Fitting a nanobody to an acidic, partly hydrophobic protein surface

A surface that mixes carboxylates with exposed hydrocarbon poses a double problem. Its nonpolar patches reward burial, but covering them also strips water from neighbouring acids, which then need hydrogen bond donors or positive charges in compensation. The target here, an acyl carrier protein from Actinomycetes, presented such a surface to a nanobody of 120 residues. All structures and binding outcomes described below came from computation rather than experiment.

The target sequence was: MTTVSLDTIADDLRDPSLQLESALEGLDITEATSLTHDLQMDSLALVDFIVFLEGKYDISVADERLASIDTIGDVVALVNDLVAGGESLVNG

The starting nanobody was: QVQLQESGGGLVQPGGSLRLSCTASESIADFITVGWYRQISGKERELVARIIVVYDRPDYSDSVKGRFTITRDNTKNTVYLQMNSLKRGDTAVYYCNALRLRDGRFHMIWGQGTQVTVSS

Predicted starting complex, target first:
Amino acid sequence: MTTVSLDTIADDLRDPSLQLESALEGLDITEATSLTHDLQMDSLALVDFIVFLEGKYDISVADERLASIDTIGDVVALVNDLVAGGESLVNG
Amino acid sequence: QVQLQESGGGLVQPGGSLRLSCTASESIADFITVGWYRQISGKERELVARIIVVYDRPDYSDSVKGRFTITRDNTKNTVYLQMNSLKRGDTAVYYCNALRLRDGRFHMIWGQGTQVTVSS
């Protein structure tokens, strides 16, 4: 079972394709960091981020799961849950 | 309150076709995703097809790929599901669904559902 860390997700946010450089300037990413309030993500940024995660971690994020997402901590938990469950089903 | 209204369900023979429509009370261009779920009797509700709106990118469940096509018309605030080569296993209540961002949170919006019955 692979565990994706907060630091790994924080590094993912720096990917140029997400265009978050300005929002990340001077910001210390914690589990409590809000996607919309702290990172100021709009709809495009959120979709870009979710699509990025799906590609990088080979996961599929159901819309129902997004309804419970608010912080980077929620994202870390979501990715770890999907990698564990989805990887098992796909590889089985 | 955003409202979704489905139409186009009905009875059809195996191999037949139906087109479902879903009209939103607000612009569908502002949704994150819009699409269709279904609930086959005795099973959990499952994704059929959705459009990732900002990318105009359809996404299909494996069970319907090649048979169903999702499209949209932003000027009519309407999304369509063209269902071809229908099978008895497609019998279900089909729900329109949208995901939107409001007040910093994702919210799912559901229609009331429309019955599709594939029977000979």

Residues are numbered sequentially along each chain, without an antibody numbering scheme. The site was largely helical. One stretch of the target carried S43, L44, L46, V47, D48 and V51, another carried D63, E64, L66 and A67, and T36 and H37 lay in a nearby loop.

In the starting model, the nanobody's CDR2 covered target L44, V47 and V51 with V54 and Y55. Binder T33 and R50 converged on target D63, while framework Y37 hydrogen bonded to target E64. CDR3 laid L99, L101, F106 and M108 across target L46 and the stretch from D63 to A67, with polar links from G104 to target T36 and from R105 to target D70. Each mutant was made from, and compared with, the best design so far, called the baseline. All substitutions were in the nanobody.

R57H/R105S was flagged as probably binding more loosely than the starting design. R57 in CDR2 had only grazed target V51, whereas R105 in CDR3 had formed a salt bridge with target D70. Neither replacement kept a steady contact. Removing two positive charges opposite an acidic protein could have weakened the attraction, but the pair did not reveal which substitution mattered, and it was discarded.

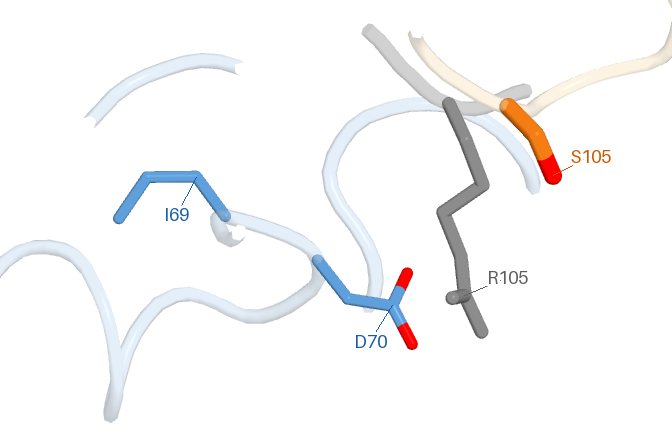
The R105S substitution near target I69 and D70, with the old side chain in gray, the new one in orange and target residues in blue. Throughout, dashed lines are the polar contacts of just the one model drawn; the discussion ignores those that don't recur across predictions.

In the model, L101Y appeared to leave the nanobody far worse at binding. The CDR3 leucine had rested against target L46, a simple pairing of aliphatic side chains. With tyrosine, the complex could no longer be placed reliably, so there were no new contacts to interpret. A flat ring ending in a hydroxyl may have suited this nonpolar spot poorly. Leucine stayed.

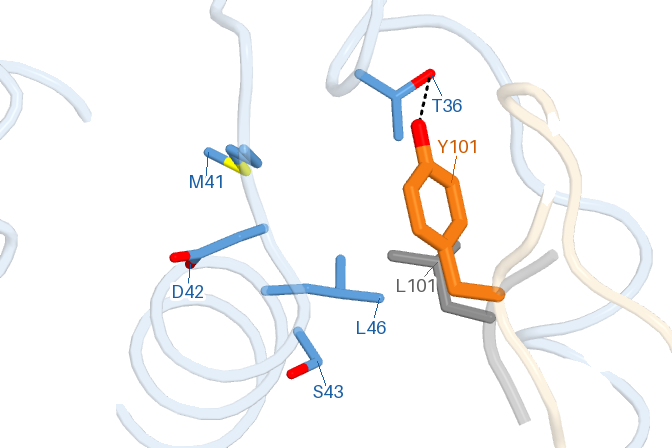
L101Y beside target T36, M41, D42, S43 and L46.

With V54A/R57V, the predicted association deteriorated. V54 in CDR2 had lain against target L44 and V47, which the shorter alanine only brushed, and valine at 57 lost the arginine's faint contact with target V51. Binder L99 picked up target A67, but the pair was not kept. Both mutants that had replaced R57 had now fared worse, hinting at a role for its charge, although each carried a second substitution.

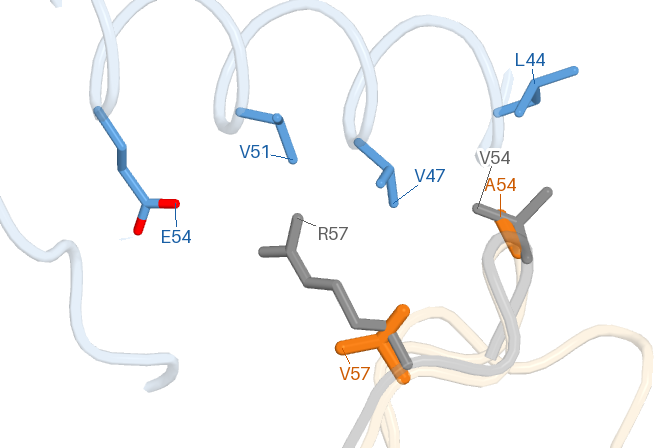
V54A/R57V with target L44, V47, V51 and E54.

L101D seemed to diminish predicted affinity severely, and again no dependable binding arrangement emerged. Aspartate put a carboxylate where leucine had met target L46, close to the target's own D42. The cost of dehydrating that charge, perhaps compounded by repulsion, offered a plausible explanation. The baseline remained the starting design.

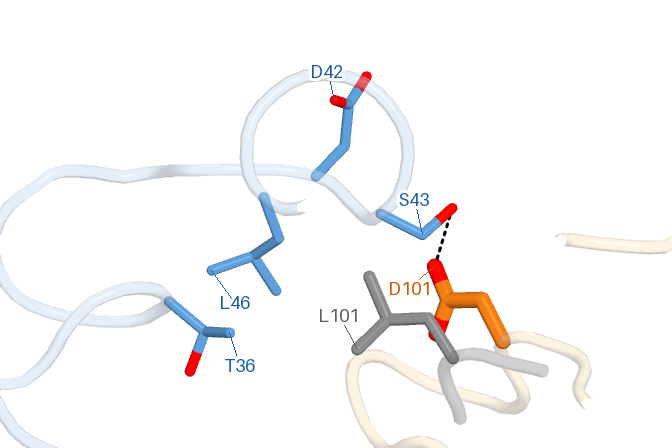
L101D among target T36, D42, S43 and L46.

The model's output for F106W was impaired binding. Tryptophan at this CDR3 position kept the phenylalanine's contacts with target L46, L66 and A67, and added a hydrogen bond to the backbone of target I69. Elsewhere, however, binder Y37 lost its hydrogen bond to target E64, and the backbone of binder G104 lost its bond to target T36. The larger ring may have gained locally while disturbing how the rest of the nanobody sat. It was rejected.

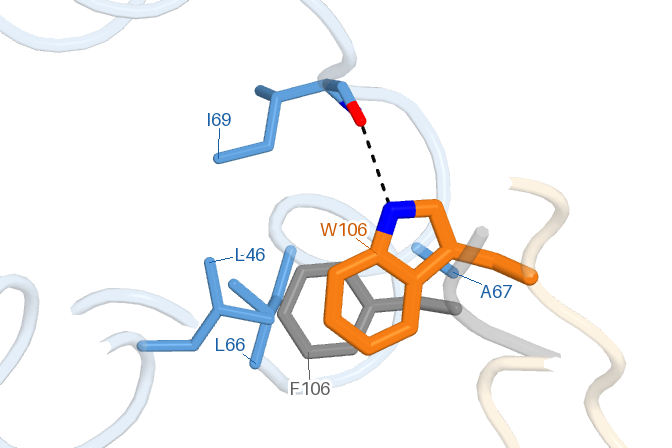
F106W with target L46, L66, A67 and I69.

R105A was flagged as probably indistinguishable from the baseline in binding. Alanine gave up the salt bridge to target D70 and made no lasting contact, while binder L99 gained target A67. The ion pair thus appeared dispensable, as exposed ones often are when water solvates both partners well. This shifted suspicion for the earlier R57H/R105S result toward position 57, though serine and alanine need not behave alike. The baseline kept its arginine.

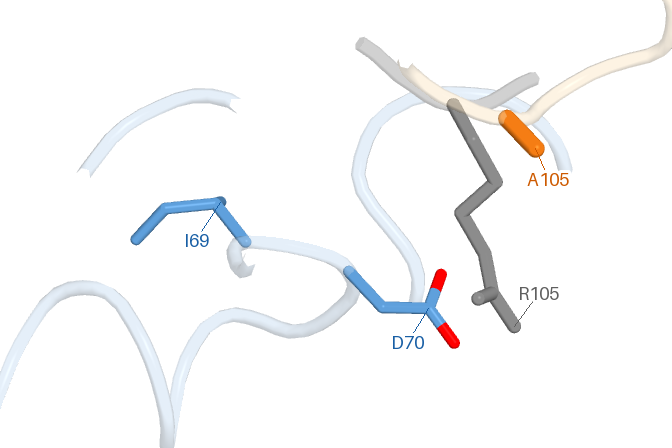
R105A near target I69 and D70.

In the model, R50K/I52L appeared to make the nanobody a better binder. Both positions lay in CDR2. Lysine retained the salt bridge to target D63 without the arginine's additional packing, and leucine settled against target V47, which isoleucine had scarcely reached. Binder T33 stopped packing against target D63, and binder Y37 lost its hydrogen bond to target E64. Moving the branch point outward at 52 may have improved the hydrophobic fit enough to outweigh these losses, but the substitutions were not separated here. The pair became the new baseline.

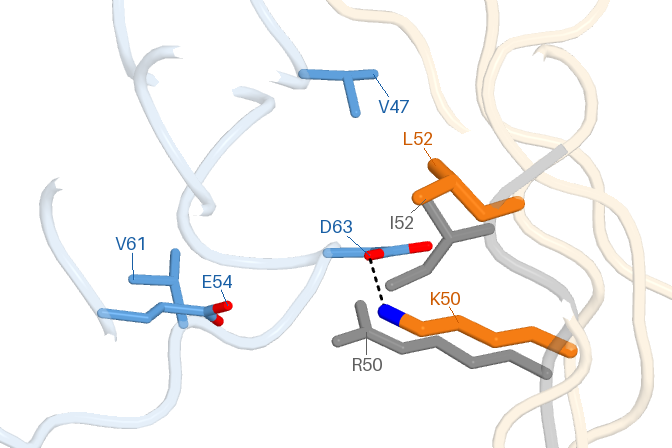
R50K/I52L with target V47, E54, V61 and D63.

With T33M/L99M, the modelled association deteriorated sharply, and no credible pose was found. T33 in CDR1 had hydrogen bonded to target D63, and L99 in CDR3 had lain against the same residue. Methionine could not replace the threonine hydroxyl, and the longer side chains may have crowded the aspartate while depriving it of a partner. Either substitution could have been responsible, and neither was kept.

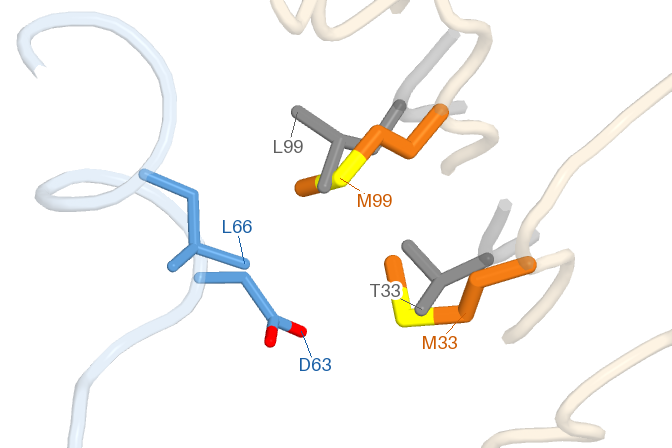
T33M/L99M around target D63 and L66.

G104K seemed to leave predicted affinity intact. Lysine preserved the backbone hydrogen bond from this CDR3 position to target T36, added a bond to that residue's backbone, and leaned against target T36 and H37. Binder T33 regained its packing against target D63, Y37 its bond to target E64, and L99 its contact with target A67. The richer contacts did not explain the unchanged outcome, though they suggested room for a side chain here. Glycine was retained.

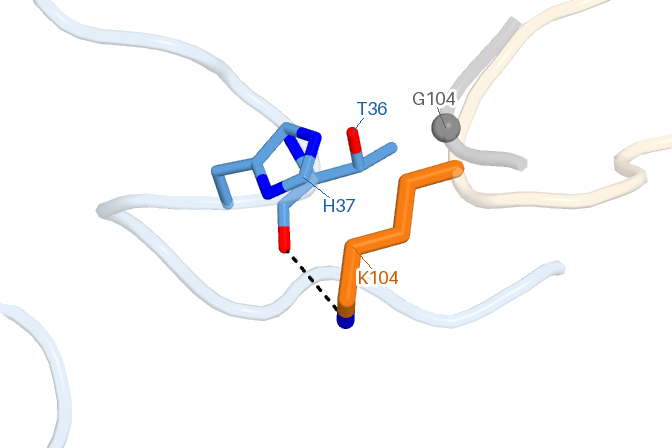
G104K beside target T36 and H37.

For Y55N/G104D, the model returned greatly impaired binding. Y55 in CDR2 had covered target L44 and V47 while hydrogen bonding to target D48. Asparagine did neither, and neighbouring binder V54 also lost target V47. Aspartate at 104 touched and hydrogen bonded to target T36, but the bond from the binder's backbone was gone. Uncovering the hydrophobic patch seemed a likely cause, although an extra negative charge facing an acidic target could also have contributed. The pair was dropped.

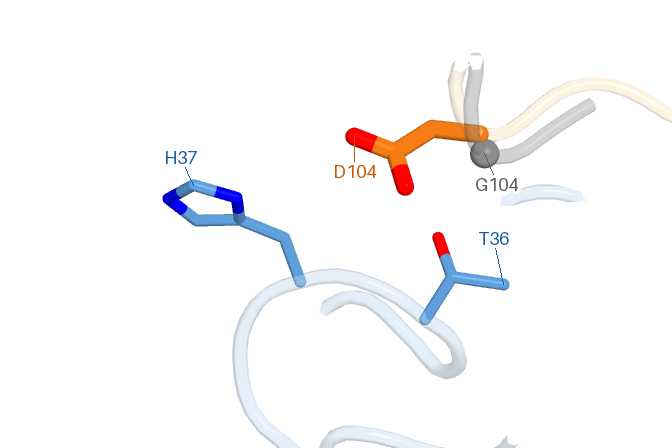
G104D beside target T36 and H37.

F106L was flagged as probably binding more tightly than the baseline. Phenylalanine had been touching target L46 and L66, whereas leucine touched L66 and A67. Binder L99 and M108 both gained target A67, and binder T33 again packed against target D63. Together with the tryptophan result, this suggested that a smaller hydrophobic residue at 106 let the surrounding CDR3 side chains sit closer to the helix. F106L joined R50K/I52L in the baseline.

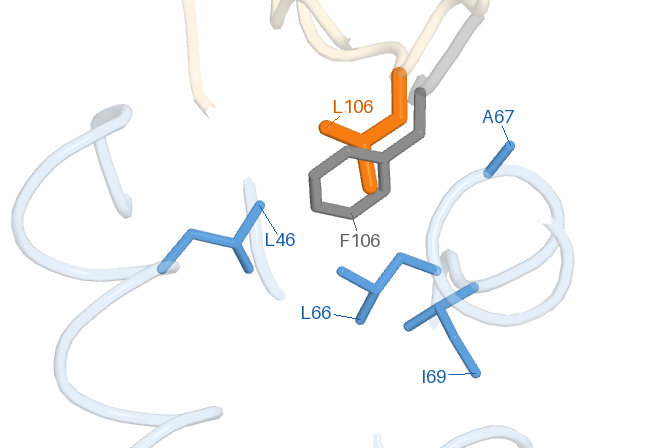
F106L with target L46, L66, A67 and I69.

In the model, V54A alone appeared to improve binding further. As before, alanine only skimmed target L44 and V47, where valine had made firm contact, but this time binder Y55 gained target V51. Trimming the side chain may have allowed the adjacent tyrosine to settle more favorably. The contrast with V54A/R57V pointed again to the loss of R57, although the baseline had changed in between and the effect of alanine could have depended on that. V54A was carried forward.

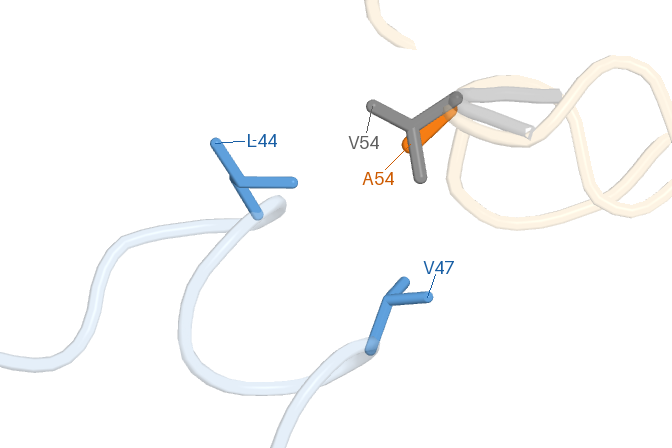
V54A opposite target L44 and V47.

With I32V/Y55K, the predicted association became much weaker. I32 in CDR1 had been resting on target V47, while the shorter valine made only glancing contact with S43 and V47. Lysine at 55 still reached V47 and turned the hydrogen bond to target D48 into a salt bridge, but it lost V51. Binder A54 gained target L44, and binder Y37 lost its bond to target E64. The new ion pair apparently could not repay the thinner hydrophobic cover, whichever substitution cost more. The baseline stood.

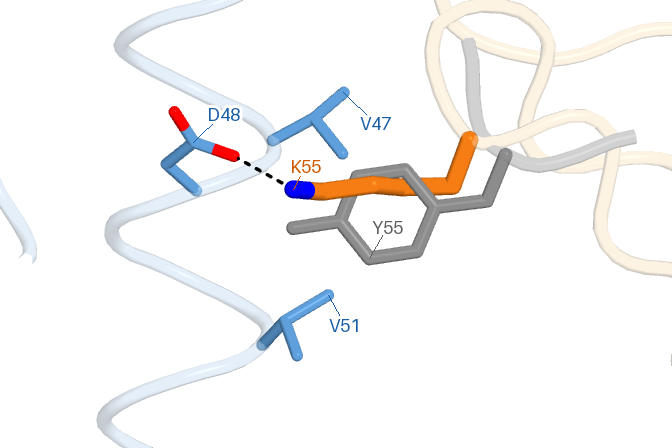
Y55K with target V47, D48 and V51.

K50R, which restored the original residue, seemed to leave predicted affinity unchanged. Arginine formed a salt bridge with target D63 just as lysine had, and binder A54 gained contact with target V47. Either cation therefore appeared adequate. By inference, the earlier gain from R50K/I52L probably owed more to the leucine, though this comparison was made in a later background. Lysine remained.

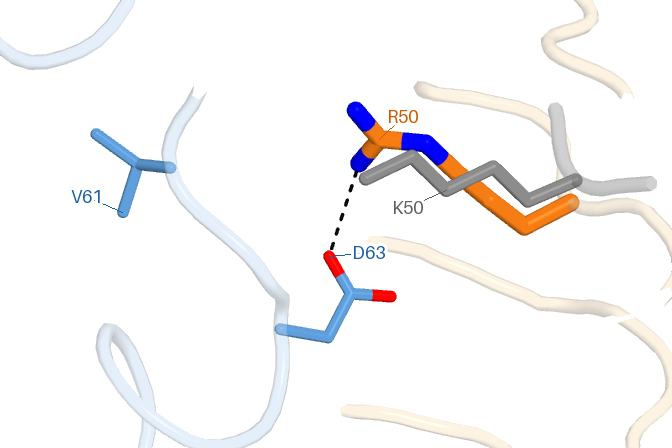
K50R with target V61 and D63.

The model's output for R105K was unaltered binding. In this baseline the arginine no longer held a steady contact with the target, and lysine made none either. The exchange conserved the charge at a position that alanine had already shown to be tolerant, and it was not adopted.

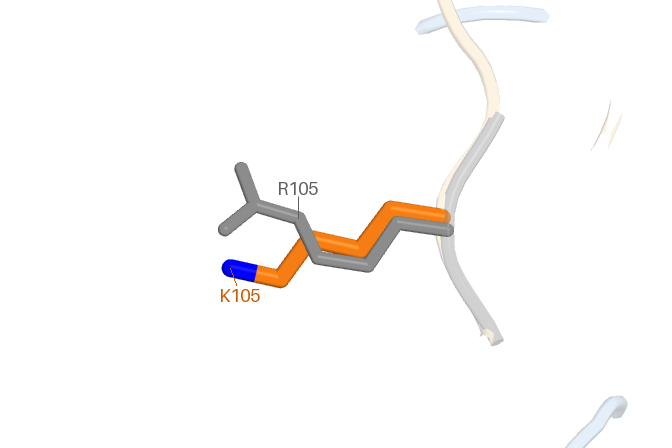
R105K, with no target residue close enough to be drawn.

D103E was flagged as probably binding no differently from the baseline. The CDR3 aspartate had made no persistent contact, and glutamate, longer by one methylene, only just reached target H37. Keeping the same charge at the fringe of the interface presumably changed little. Aspartate was left in place.

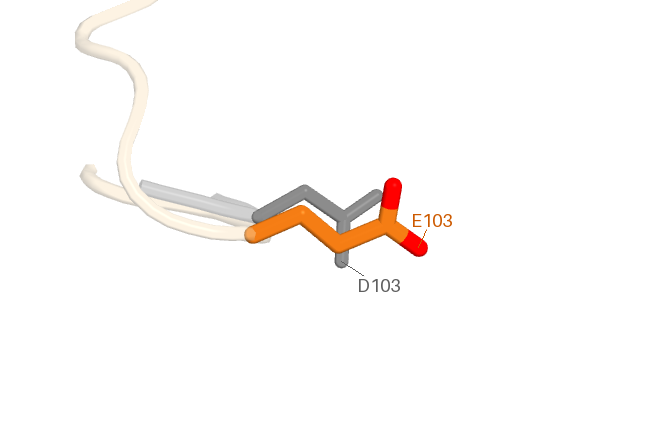
D103E, with no target residue near enough to appear.

In the model, G104I appeared to leave the nanobody no better or worse at binding. Isoleucine kept the backbone hydrogen bond to target T36 and added contact with target H37. Since a long cation and a branched hydrocarbon had both preserved that bond and both proved neutral, the main chain seemed more relevant here than extra side-chain contact. The baseline kept glycine.

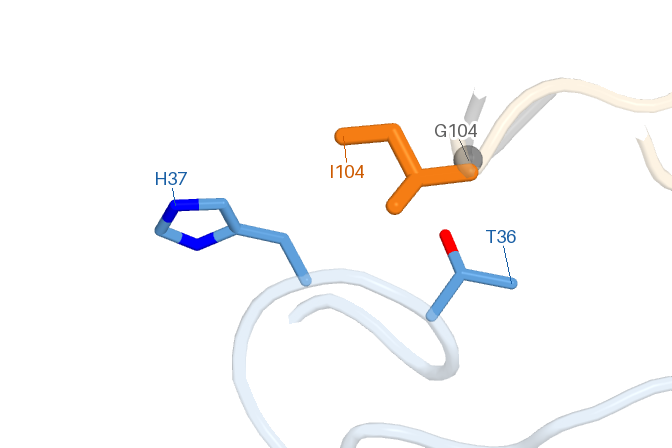
G104I beside target T36 and H37.

With L101W, the modelled association deteriorated. Leucine had by now been nestled among target T36, D42 and L46. Tryptophan kept T36 and L46 but traded D42 for S43, which binder I32 also gained. Meanwhile, binder L99 and M108 lost target A67, and the G104 backbone lost its bond to target T36, suggesting that the indole displaced CDR3. Size alone could not account for this position, since the smaller tyrosine and aspartate had suffered larger setbacks in the starting background. Both shape and polarity probably counted, and leucine was retained.

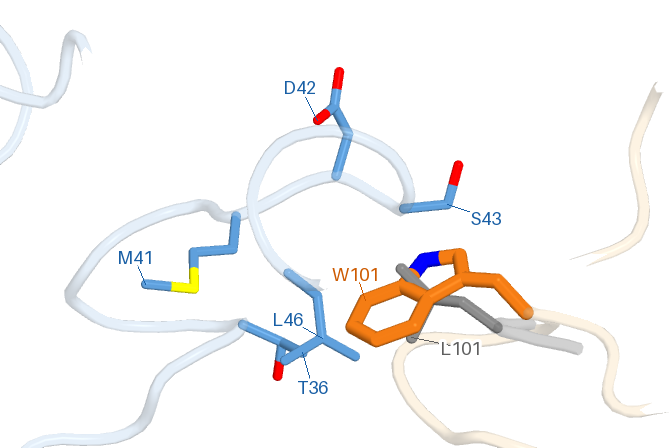
L101W among target T36, M41, D42, S43 and L46.

The best design overall was R50K/I52L/V54A/F106L. It was predicted to bind far better than the starting nanobody, although its modelled interface carried only moderate confidence.

Its sequence was: QVQLQESGGGLVQPGGSLRLSCTASESIADFITVGWYRQISGKERELVAKILVAYDRPDYSDSVKGRFTITRDNTKNTVYLQMNSLKRGDTAVYYCNALRLRDGRLHMIWGQGTQVTVSS

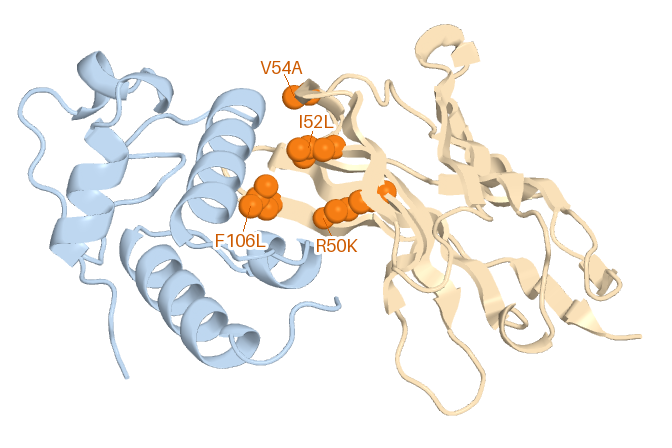
The whole final complex, with the target in pale blue, the nanobody in pale orange and the side chains that differ from the start as orange spheres.

The predictions favored close hydrophobic cover of this target, bordered by polar partners for its acids. Over target V47 and V51, that meant binder I32, L52 and Y55, with a small alanine at 54 and the tyrosine also hydrogen bonding to target D48. In CDR3 they favored leucine at 101 against target L46 and leucine at 106 against target A67, flanked by L99 and M108. Target D63 was served by the hydroxyl of binder T33 and either lysine or arginine at 50, and target E64 by binder Y37, whose hydrogen bond came and went. Binder position 104 offered its backbone to target T36, while 103 and 105 tolerated the single substitutions tried.

The predictions disfavored aromatic or acidic residues at binder position 101 and tryptophan at 106. Mutants that replaced Y55, R57 or the T33/L99 pair also fared worse, though that evidence came only from double substitutions. Extra bulk, or one more hydrogen bond or salt bridge, was no guarantee of better predicted binding. What the predictions favored were modestly sized nonpolar side chains that appeared to let their neighbours settle against the target.